Biochemist: The target is a metalloprotease StcE beta-sandwich domain-containing protein from the Stenotrophomonas maltophilia group.

Its sequence is: MKNTHRNTLLAALLVCLAPAAASAAEGYLTPATNNGSGYMPSGYTKLYFELGDGDWAAKLKLPGKPQQADHVVLSSLSSKYATLDAGKTAFADQVYLPVHDLSNIELRWTASSQRWDVVGGESARVVYGRNQPSQEIESSNHLVTQVGLYDTKRATSLGLPAWAPQGAVLVIANGSSNDVQVRPSSLAGNAGSVCNANQNCGFVYAADGKWHARQGHARVAAQAQLPAPTARWNDVFLGDPAEDIGMQPTMRLPAQGVEGDIYQITNLHGARFTRVLADHTDMPSGIYVTSAHRLVLRYDSARGLWIRQALR

The starting minibinder is: MTPREKILKAIAELLEAKLKKEIEEVKGKDPKKEKDLKKTLEQVEEVLKGGWFTEFHIDALIHLYKNV

Predicted starting complex, target first:
């Protein structure tokens, strides 16, 4: 009885204090209570946004007008994959944040950096530099890892986790004045990478048990089954000038990708052509690629499909 | 058949005929070119037999015809 009155008075007091209550209020929303949208409104000091199988949105966006120390807690009970637009996060222009079955990710707005930073959640973690020449990032079941480096929390060399859940994402948010060597262990291609000072560098853990950097271009050998992409842009060239080298009768896009990855297929042979199969694409049937046009496809992770772009 | 499908089929048939002509013109004169044209002809004949000419963008099929 006393606890009930005290809780009621506290709740009433909080309501009474609010001309800033909308900007100071905690909230709970689903797509259904948000006009069917995954686009989260501004004005909450802490917003819980939750997906379920019967209450789901494929594309999510964080609040567009946040204030210092606003928090968002993203969770999903849905078996369906959703994609958080990574804009204004350390993951921007690297990867999209996955939101699917049992995801729980907490982000906080830092006004000085104009960025949402991962601060926790059951499926997310923050790792800081230990001010040591070499640092290993421990393996875990986290879907999302943000590695925060600053001049007071530095690392010169990082080893990425030896294992992670398939589709896990990691960003090195290198806010330090030093470049960071990313060691080749656990990287696809077994080649090291450099994360430059004042840059962010994204990685995705794929079914091959390796982390794949999500920067730049990769050239992919023409082959009947194209591999999961290892870069933002993945270029395939057909019809090597030595005639039959690199020509393929058919090609299939991979089943997997990361939101916004590009496969670009260019046929250099003037008279021969290749059939790109509809498998894993939005195409209603296959398409023949000749030297007249490049075929460009962009991965849509919400649909699990490569989406054909305009021919070039 | 739609108008688009009719056009694509017609262009593929013209391409087949052009390839046969080009093969005959190089026969015994350029074995490497003859072999390459025959491989292209095999592809075009497979497309026509299977009805897969609809999988071409029209500009791409025209481009093949011009380049043979």
């Amino acid at each position: 009885m006393k606890n009930t009155h005290r809780n009621t008075l506290l709740a009433a007091l909080l309501v009474c204090l609010a001309p800033a209550a909308a900007s100071a209020a905690e909230g709970y929303l689903t797509p259904a209570t948000n006009n069917g949208s995954g686009y989260m409104p501004s004005g909450y000091t802490k917003l819980y946004f939750e997906l379920g199988d019967g209450d789901w949105a494929a594309k999510l966006k964080l609040p567009g007008k946040p204030q210092q120390a606003d928090h968002v807690v993203l969770s999903s009970l849905s078996s369906k994959y959703a994609t958080l637009d990574a804009g204004k996060t350390a993951f921007a222009d690297q990867v999209y944040l996955p939101v699917h079955d049992l995801s729980n990710i907490e982000l906080r707005w830092t006004a000085s950096s104009q960025r949402w930073d991962v601060v926790g959640g059951e499926s997310a973690r923050v790792v800081y530099g230990r001010n040591q020449p070499s640092q290993e990032i421990e393996s875990s079941n986290h879907l999302v890892t943000q590695v925060g480096l600053y001049d007071t929390k530095r690392a010169t060399s990082l080893g990425l986790p030896a294992w992670a859940p398939q589709g896990a994402v990691l960003v090195i948010a290198n806010g330090s004045s030093n470049d960071v060597q990313v060691r080749p262990s656990s990287l696809a291609g077994n080649a090291g990478s450099v994360c430059n000072a004042n840059q962010n560098c994204g990685f995705v853990y794929a079914a091959d048990g390796k982390w794949h950097a999500r920067q730049g271009h990769a050239r992919v050998a023409a082959q009947a089954q194209l591999p999961a992409p290892t870069a933002r842009w993945n270029d395939v060239f057909l019809g090597d000038p030595a005639e039959d080298i690199g020509m393929q009768p058919t090609m299939r896009l991979p089943a997997q990708g990361v939101e916004g990855d590009i496969y670009q297929i260019t046929n250099l042979h003037g008279a021969r052509f290749t059939r790109v199969l509809a498998d894993h694409t939005d195409m209603p049937s296959g398409i023949y690629v000749t030297s007249a046009h490049r075929l460009v496809l962009r991965y849509d992770s919400a649909r699990g499909l490569w989406i054909r772009q305009a021919l070039r | 058949m739609t108008p688009r499908e009719k056009i694509l089929k017609a262009i593929a048939e013209l391409l087949e005929a052009k390839l046969k002509k080009e093969i005959e013109e190089v026969k015994g004169k350029d074995p490497k070119k003859e072999k390459d044209l025959k491989k292209t002809l095999e592809q075009v004949e497979e497309v026509l037999k299977g009805g897969w000419f609809t999988e071409f963008h029209i500009d791409a099929l025209i481009h093949l015809y011009k380049n043979v």

Where do they meet?

Structural biologist: At a patch of target loops and strands presenting the aromatics F273 and Y288, the basic R272 and R275, and the polar T290 and H293. The binder uses its second and third helices and the loop between them. It has 68 residues, so higher numbers always belong to the target. All structures and binding changes here come from a computer model, not from measurement.

Biochemist: With the starting design as the reference, what does D36->L + E55->R do?

Structural biologist: It is predicted to weaken binding greatly. D36 sits near the like-charged D244, while E55, in the binder's loop, forms a salt bridge with R275. The variant has no reliable placement, but an arginine facing R275 would plausibly turn attraction into repulsion.

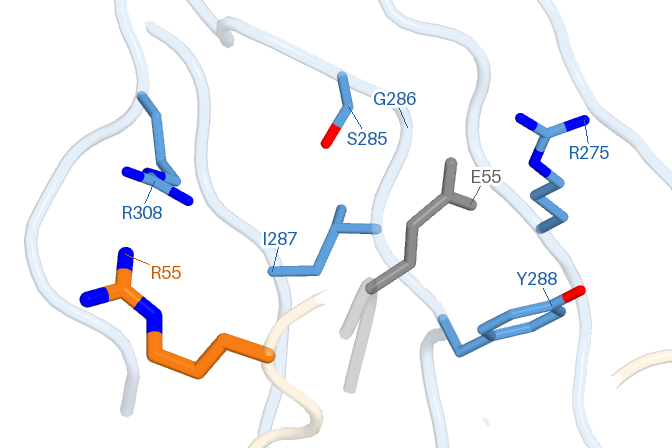
E55->R overlaid on the reference pose, with the old side chain gray, the new one orange and target residues, including R275 and Y288, blue. Each close-up shows one of several predicted models, with close polar atoms joined by dashes; only those that persist from model to model count as bonds in the text.

Biochemist: And Q43->F + N67->D?

Structural biologist: Predicted binding is sharply reduced. Q43, on helix 2, hydrogen-bonds to the backbone of F273, which a phenylalanine side chain cannot do. N67 only grazes the target, so I suspect position 43, though the new geometry is uncertain.

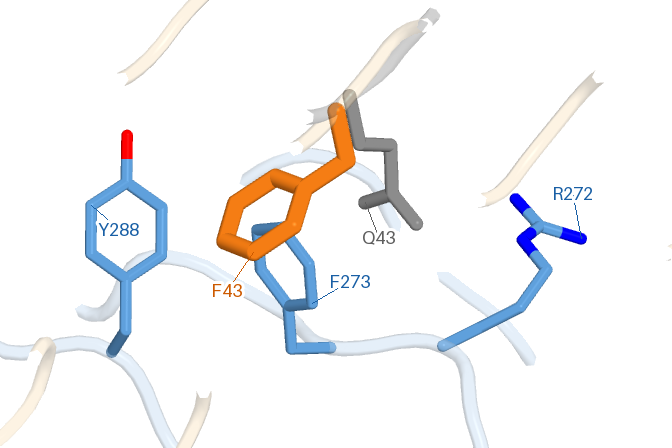
Q43->F overlaid on the reference pose near target R272 and F273.

Biochemist: What about V47->R + E55->K + N67->K?

Structural biologist: That is predicted to be very damaging, and no convincing complex emerges. V47 lies against F273 and Y288, where a long, charged side chain may fit poorly, and K55 reverses the charge facing R275.

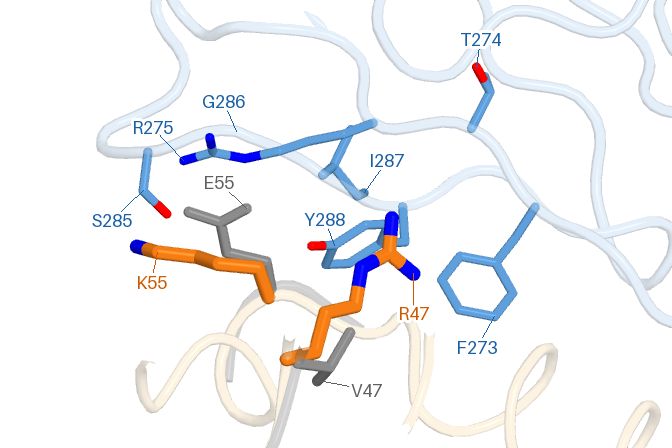
V47->R + E55->K overlaid on the reference pose near target F273, R275 and Y288.

Biochemist: How does K32->H + K39->W + A60->Q fare?

Structural biologist: It is expected to reduce affinity. K32 has no lasting contact, K39 rests on R272, and A60, on helix 3, meets T290. Added bulk could be the trouble, but the placement is too doubtful to tell.

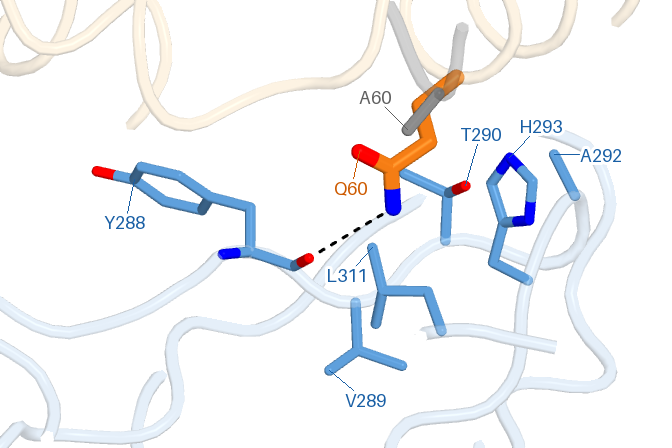
A60->Q beside target T290, A292 and H293.

Biochemist: And K39->L + W52->R?

Structural biologist: This pair is predicted to strengthen binding and becomes the reference. L39 keeps the contact with R272 without lysine's positive charge, probably easing repulsion. In the loop, R52 lies against R275 and Y288 as tryptophan does and adds a hydrogen bond to Y288, although it brings a like charge near R275. Either replacement could supply the gain.

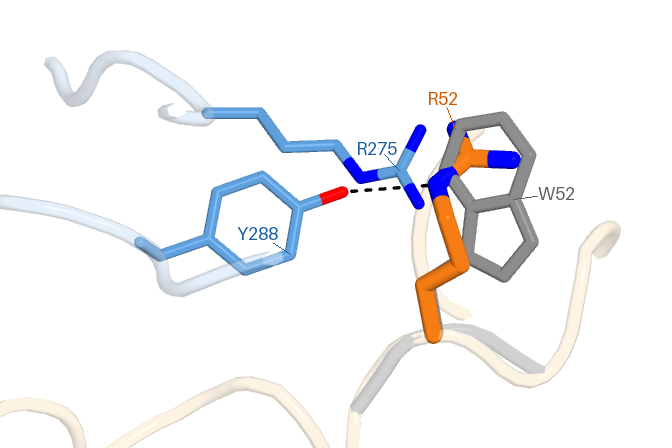
W52->R near target R275 and Y288, with the old binder overlaid on the new pose.

Biochemist: What happens with F56->H + I58->V?

Structural biologist: Predicted binding is much reduced, with no dependable pose. The loop's F56 nestles against F273, Y288 and T290, whereas I58 has no steady partner. A smaller, more polar histidine probably serves that aromatic patch less well.

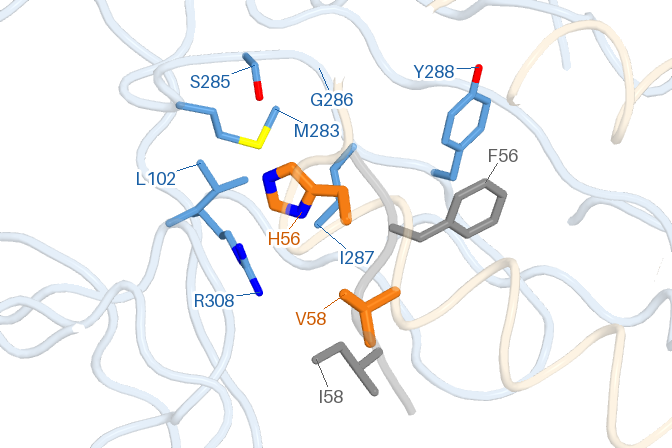
F56->H + I58->V overlaid on the reference pose near target I287 and Y288.

Biochemist: And D36->E + A60->I?

Structural biologist: It is predicted to diminish binding severely. D36 only brushes R272, while A60 sits against T290, where a branched hydrophobic side chain might be awkward. The model settles on no arrangement that could confirm this.

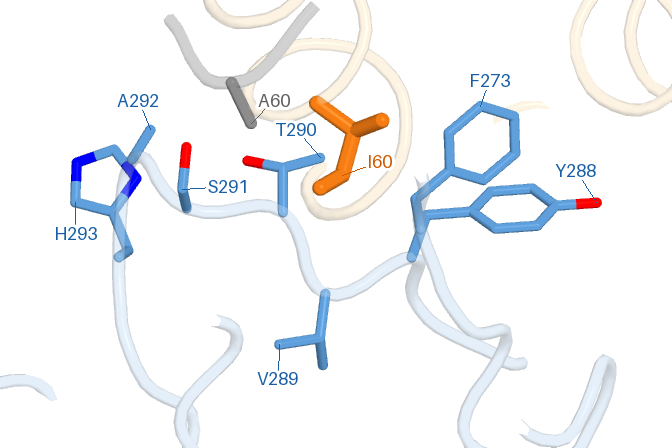
A60->I overlaid on the reference pose near target T290 and H293.

Biochemist: What about R4->K + H57->P?

Structural biologist: Predicted binding is improved, and both replacements join the reference. H57 merely skims H293, but P57 lies against I287 and L311 and may also stiffen the loop. Binder H63 loses its packing against S291. Position 4, on helix 1, has no steady contact either way, so proline is the likelier contributor.

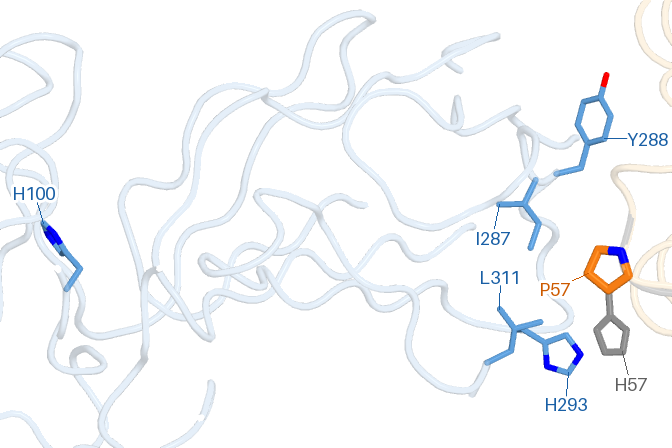
H57->P among target I287, H293 and L311.

Biochemist: How about D36->T + T54->P + A60->D?

Structural biologist: The combination is predicted to be advantageous and becomes the reference. Where alanine simply touches T290, D60 hydrogen-bonds to T290 and H293 and also meets A292, while binder D59 gives up its bond and packing with H293. T36 now rests against R272, and position 54 still has no steady partner. The new bonds are an appealing explanation, but their effect is not isolated.

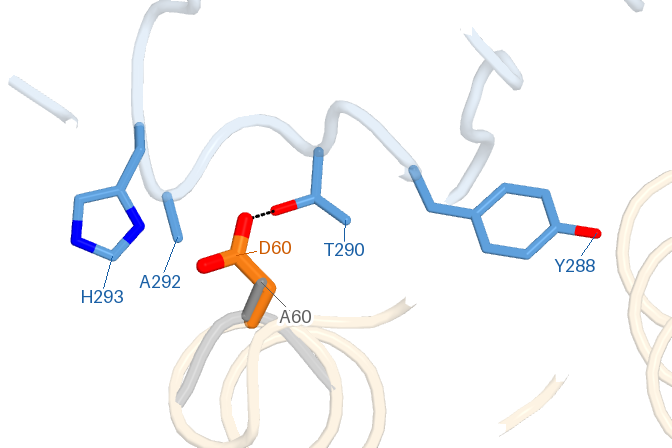
A60->D beside target T290, A292 and H293.

Biochemist: And E55->Q + N67->H?

Structural biologist: It is expected to reduce affinity greatly, and the binder cannot be placed reliably. N67 is peripheral, and glutamine keeps roughly E55's shape without its charge, which suggests that the salt bridge to R275 itself matters.

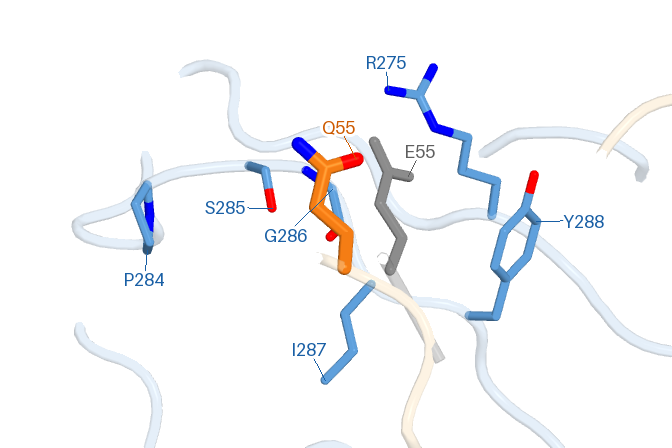
E55->Q overlaid on the reference pose near target R275 and Y288.

Biochemist: What does R52->N + F56->N do?

Structural biologist: That is predicted to be highly damaging. Both original residues lean on Y288, and F56 also reaches F273. The new contacts are unresolved, but two short polar side chains would probably cover those rings poorly.

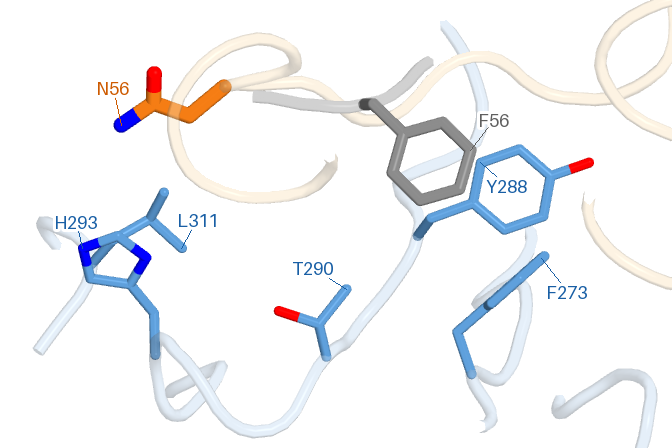
F56->N overlaid on the reference pose near target F273, Y288 and T290.

Biochemist: And R52->N + D60->P?

Structural biologist: Predicted binding is steeply reduced. N52 hardly reaches R275 and Y288. P60 touches H293 but loses both of aspartate's hydrogen bonds, and binder L64 comes away from T290. Proline may also disturb helix 3.

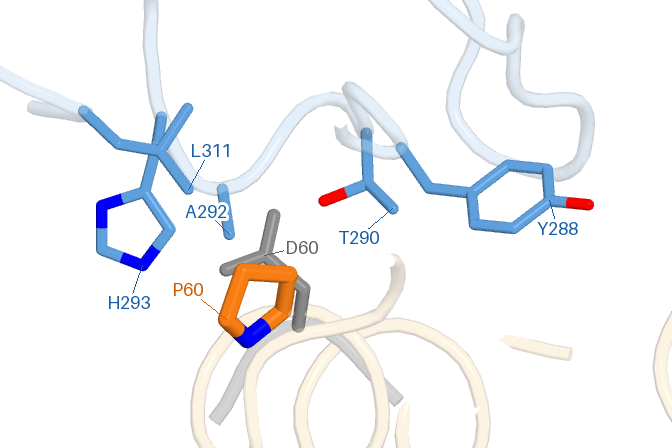
D60->P beside target T290 and H293.

Biochemist: What of E55->G + D60->V?

Structural biologist: It is predicted to weaken binding drastically, leaving no trustworthy pose. Glycine cannot form the salt bridge to R275, and valine's side chain cannot hydrogen-bond to T290 or H293, so two polar anchors presumably go together.

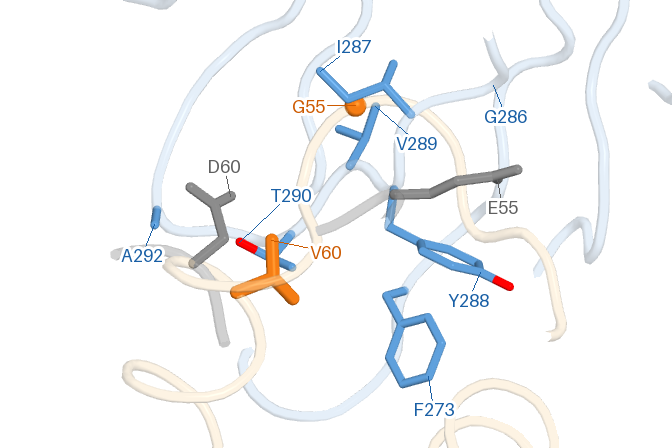
E55->G + D60->V overlaid on the reference pose near target G286, Y288 and T290.

Biochemist: And D59->E + D60->E?

Structural biologist: This is predicted to diminish binding greatly. Yet E59 makes fuller contact with H293, and E60 still hydrogen-bonds to T290 and H293, now including their backbones. Position 60 does lose packing against A292 and H293, and P57 leaves L311. Longer side chains may shift the fit, but the contacts only partly explain so large a drop.

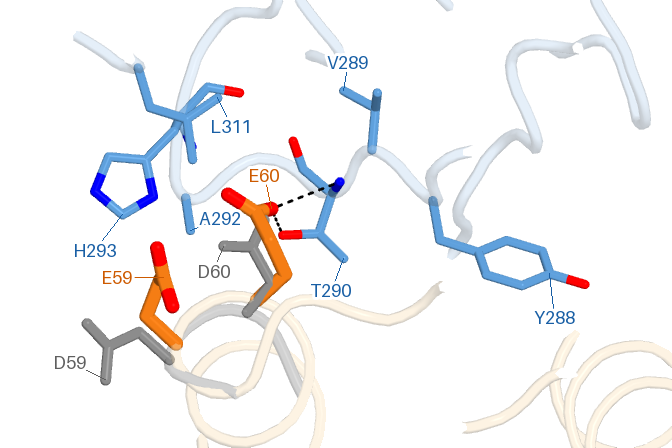
D59->E + D60->E near target T290, H293 and L311.

Biochemist: How does V44->N + D60->N + L64->I fare?

Structural biologist: Predicted binding is heavily reduced, with no clear docking. V44 and L64 both press on F273, so added polarity at one and altered branching at the other could spoil that packing. N60 also removes the charge beside H293.

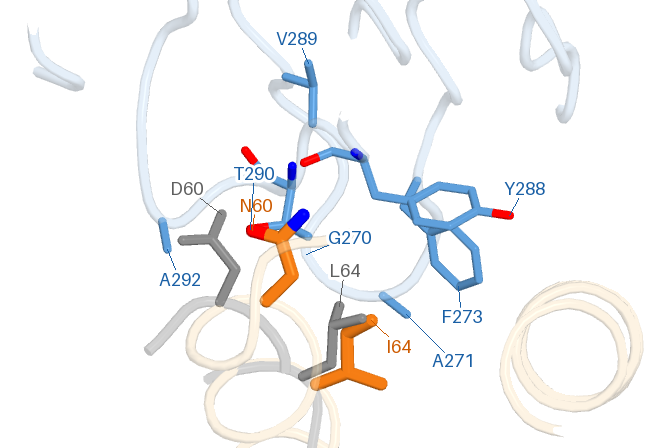
D60->N + L64->I overlaid on the reference pose near target A271, F273 and T290.

Biochemist: And L39->Q + F56->Y + D59->H?

Structural biologist: It is expected to reduce affinity sharply. L39 rests on R272, and D59 only grazes H293. Tyrosine's hydroxyl might not fit where F56 meets F273, Y288 and T290, but without a credible pose the cause stays open.

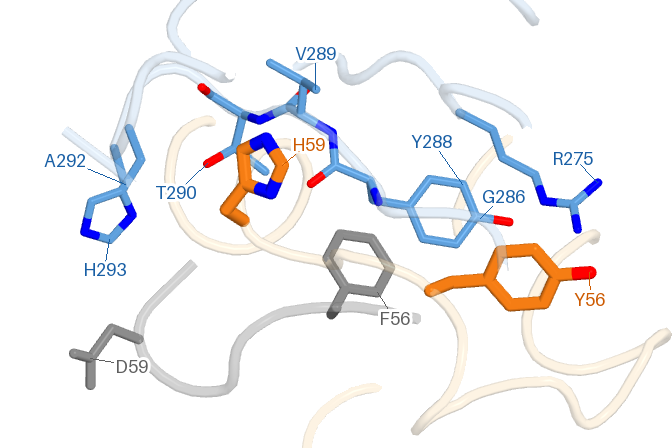
F56->Y + D59->H overlaid on the reference pose near target Y288, T290 and H293.

Biochemist: What about Q43->W + R52->W + D60->Q?

Structural biologist: That is predicted to be severely damaging, and its geometry is uncertain. In the reference, Q43 hydrogen-bonds to R272 and the F273 backbone, and D60 to T290 and H293. Larger side chains may disrupt both sets of bonds, while W52 restores the starting residue beside Y288.

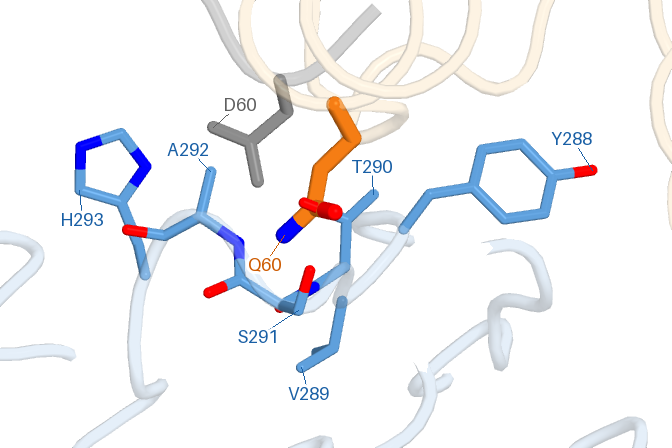
D60->Q overlaid on the reference pose near target T290, A292 and H293.

Biochemist: Which design comes out best overall?

Structural biologist: The one carrying R4->K + D36->T + K39->L + W52->R + T54->P + H57->P + A60->D. Its predicted binding is greatly improved over the start, and its interface is modelled with confidence.

Its sequence is: MTPKEKILKAIAELLEAKLKKEIEEVKGKDPKKEKTLKLTLEQVEEVLKGGRFPEFPIDDLIHLYKNV

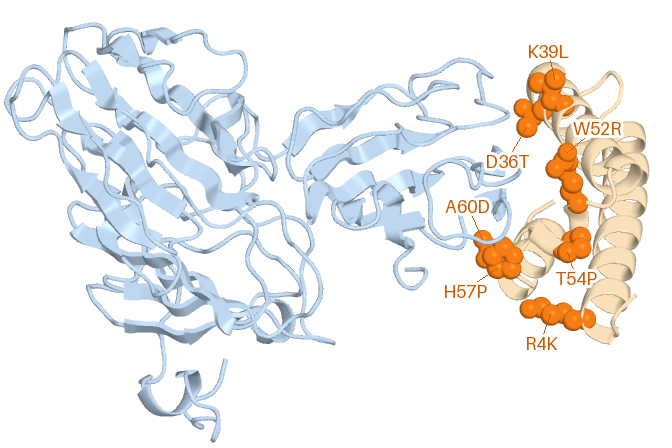
The final complex, with the target pale blue, the binder pale orange and side chains that differ from the start as orange spheres.

Biochemist: So what does this target want from a binder?

Structural biologist: The predictions favor a hydrophobic center, with binder V44, V47, F56 and L64 gathered on target F273, and V47 and F56 also covering Y288. Around it they favor closely fitted polar partners: Q43 for the F273 backbone, a negative E55 for R275, and a short aspartate at 60 for T290 and H293. At the edges, the preferred design places uncharged T36 and L39 against R272, a long side chain at 52 along Y288, and P57 against I287 and L311.

They disfavor variants that remove or reverse the charge at 55, make the center more polar, put large aromatics at 43, or exchange D60 for something longer, neutral or helix-breaking. Because the replacements always come in groups, each of these preferences remains an inference.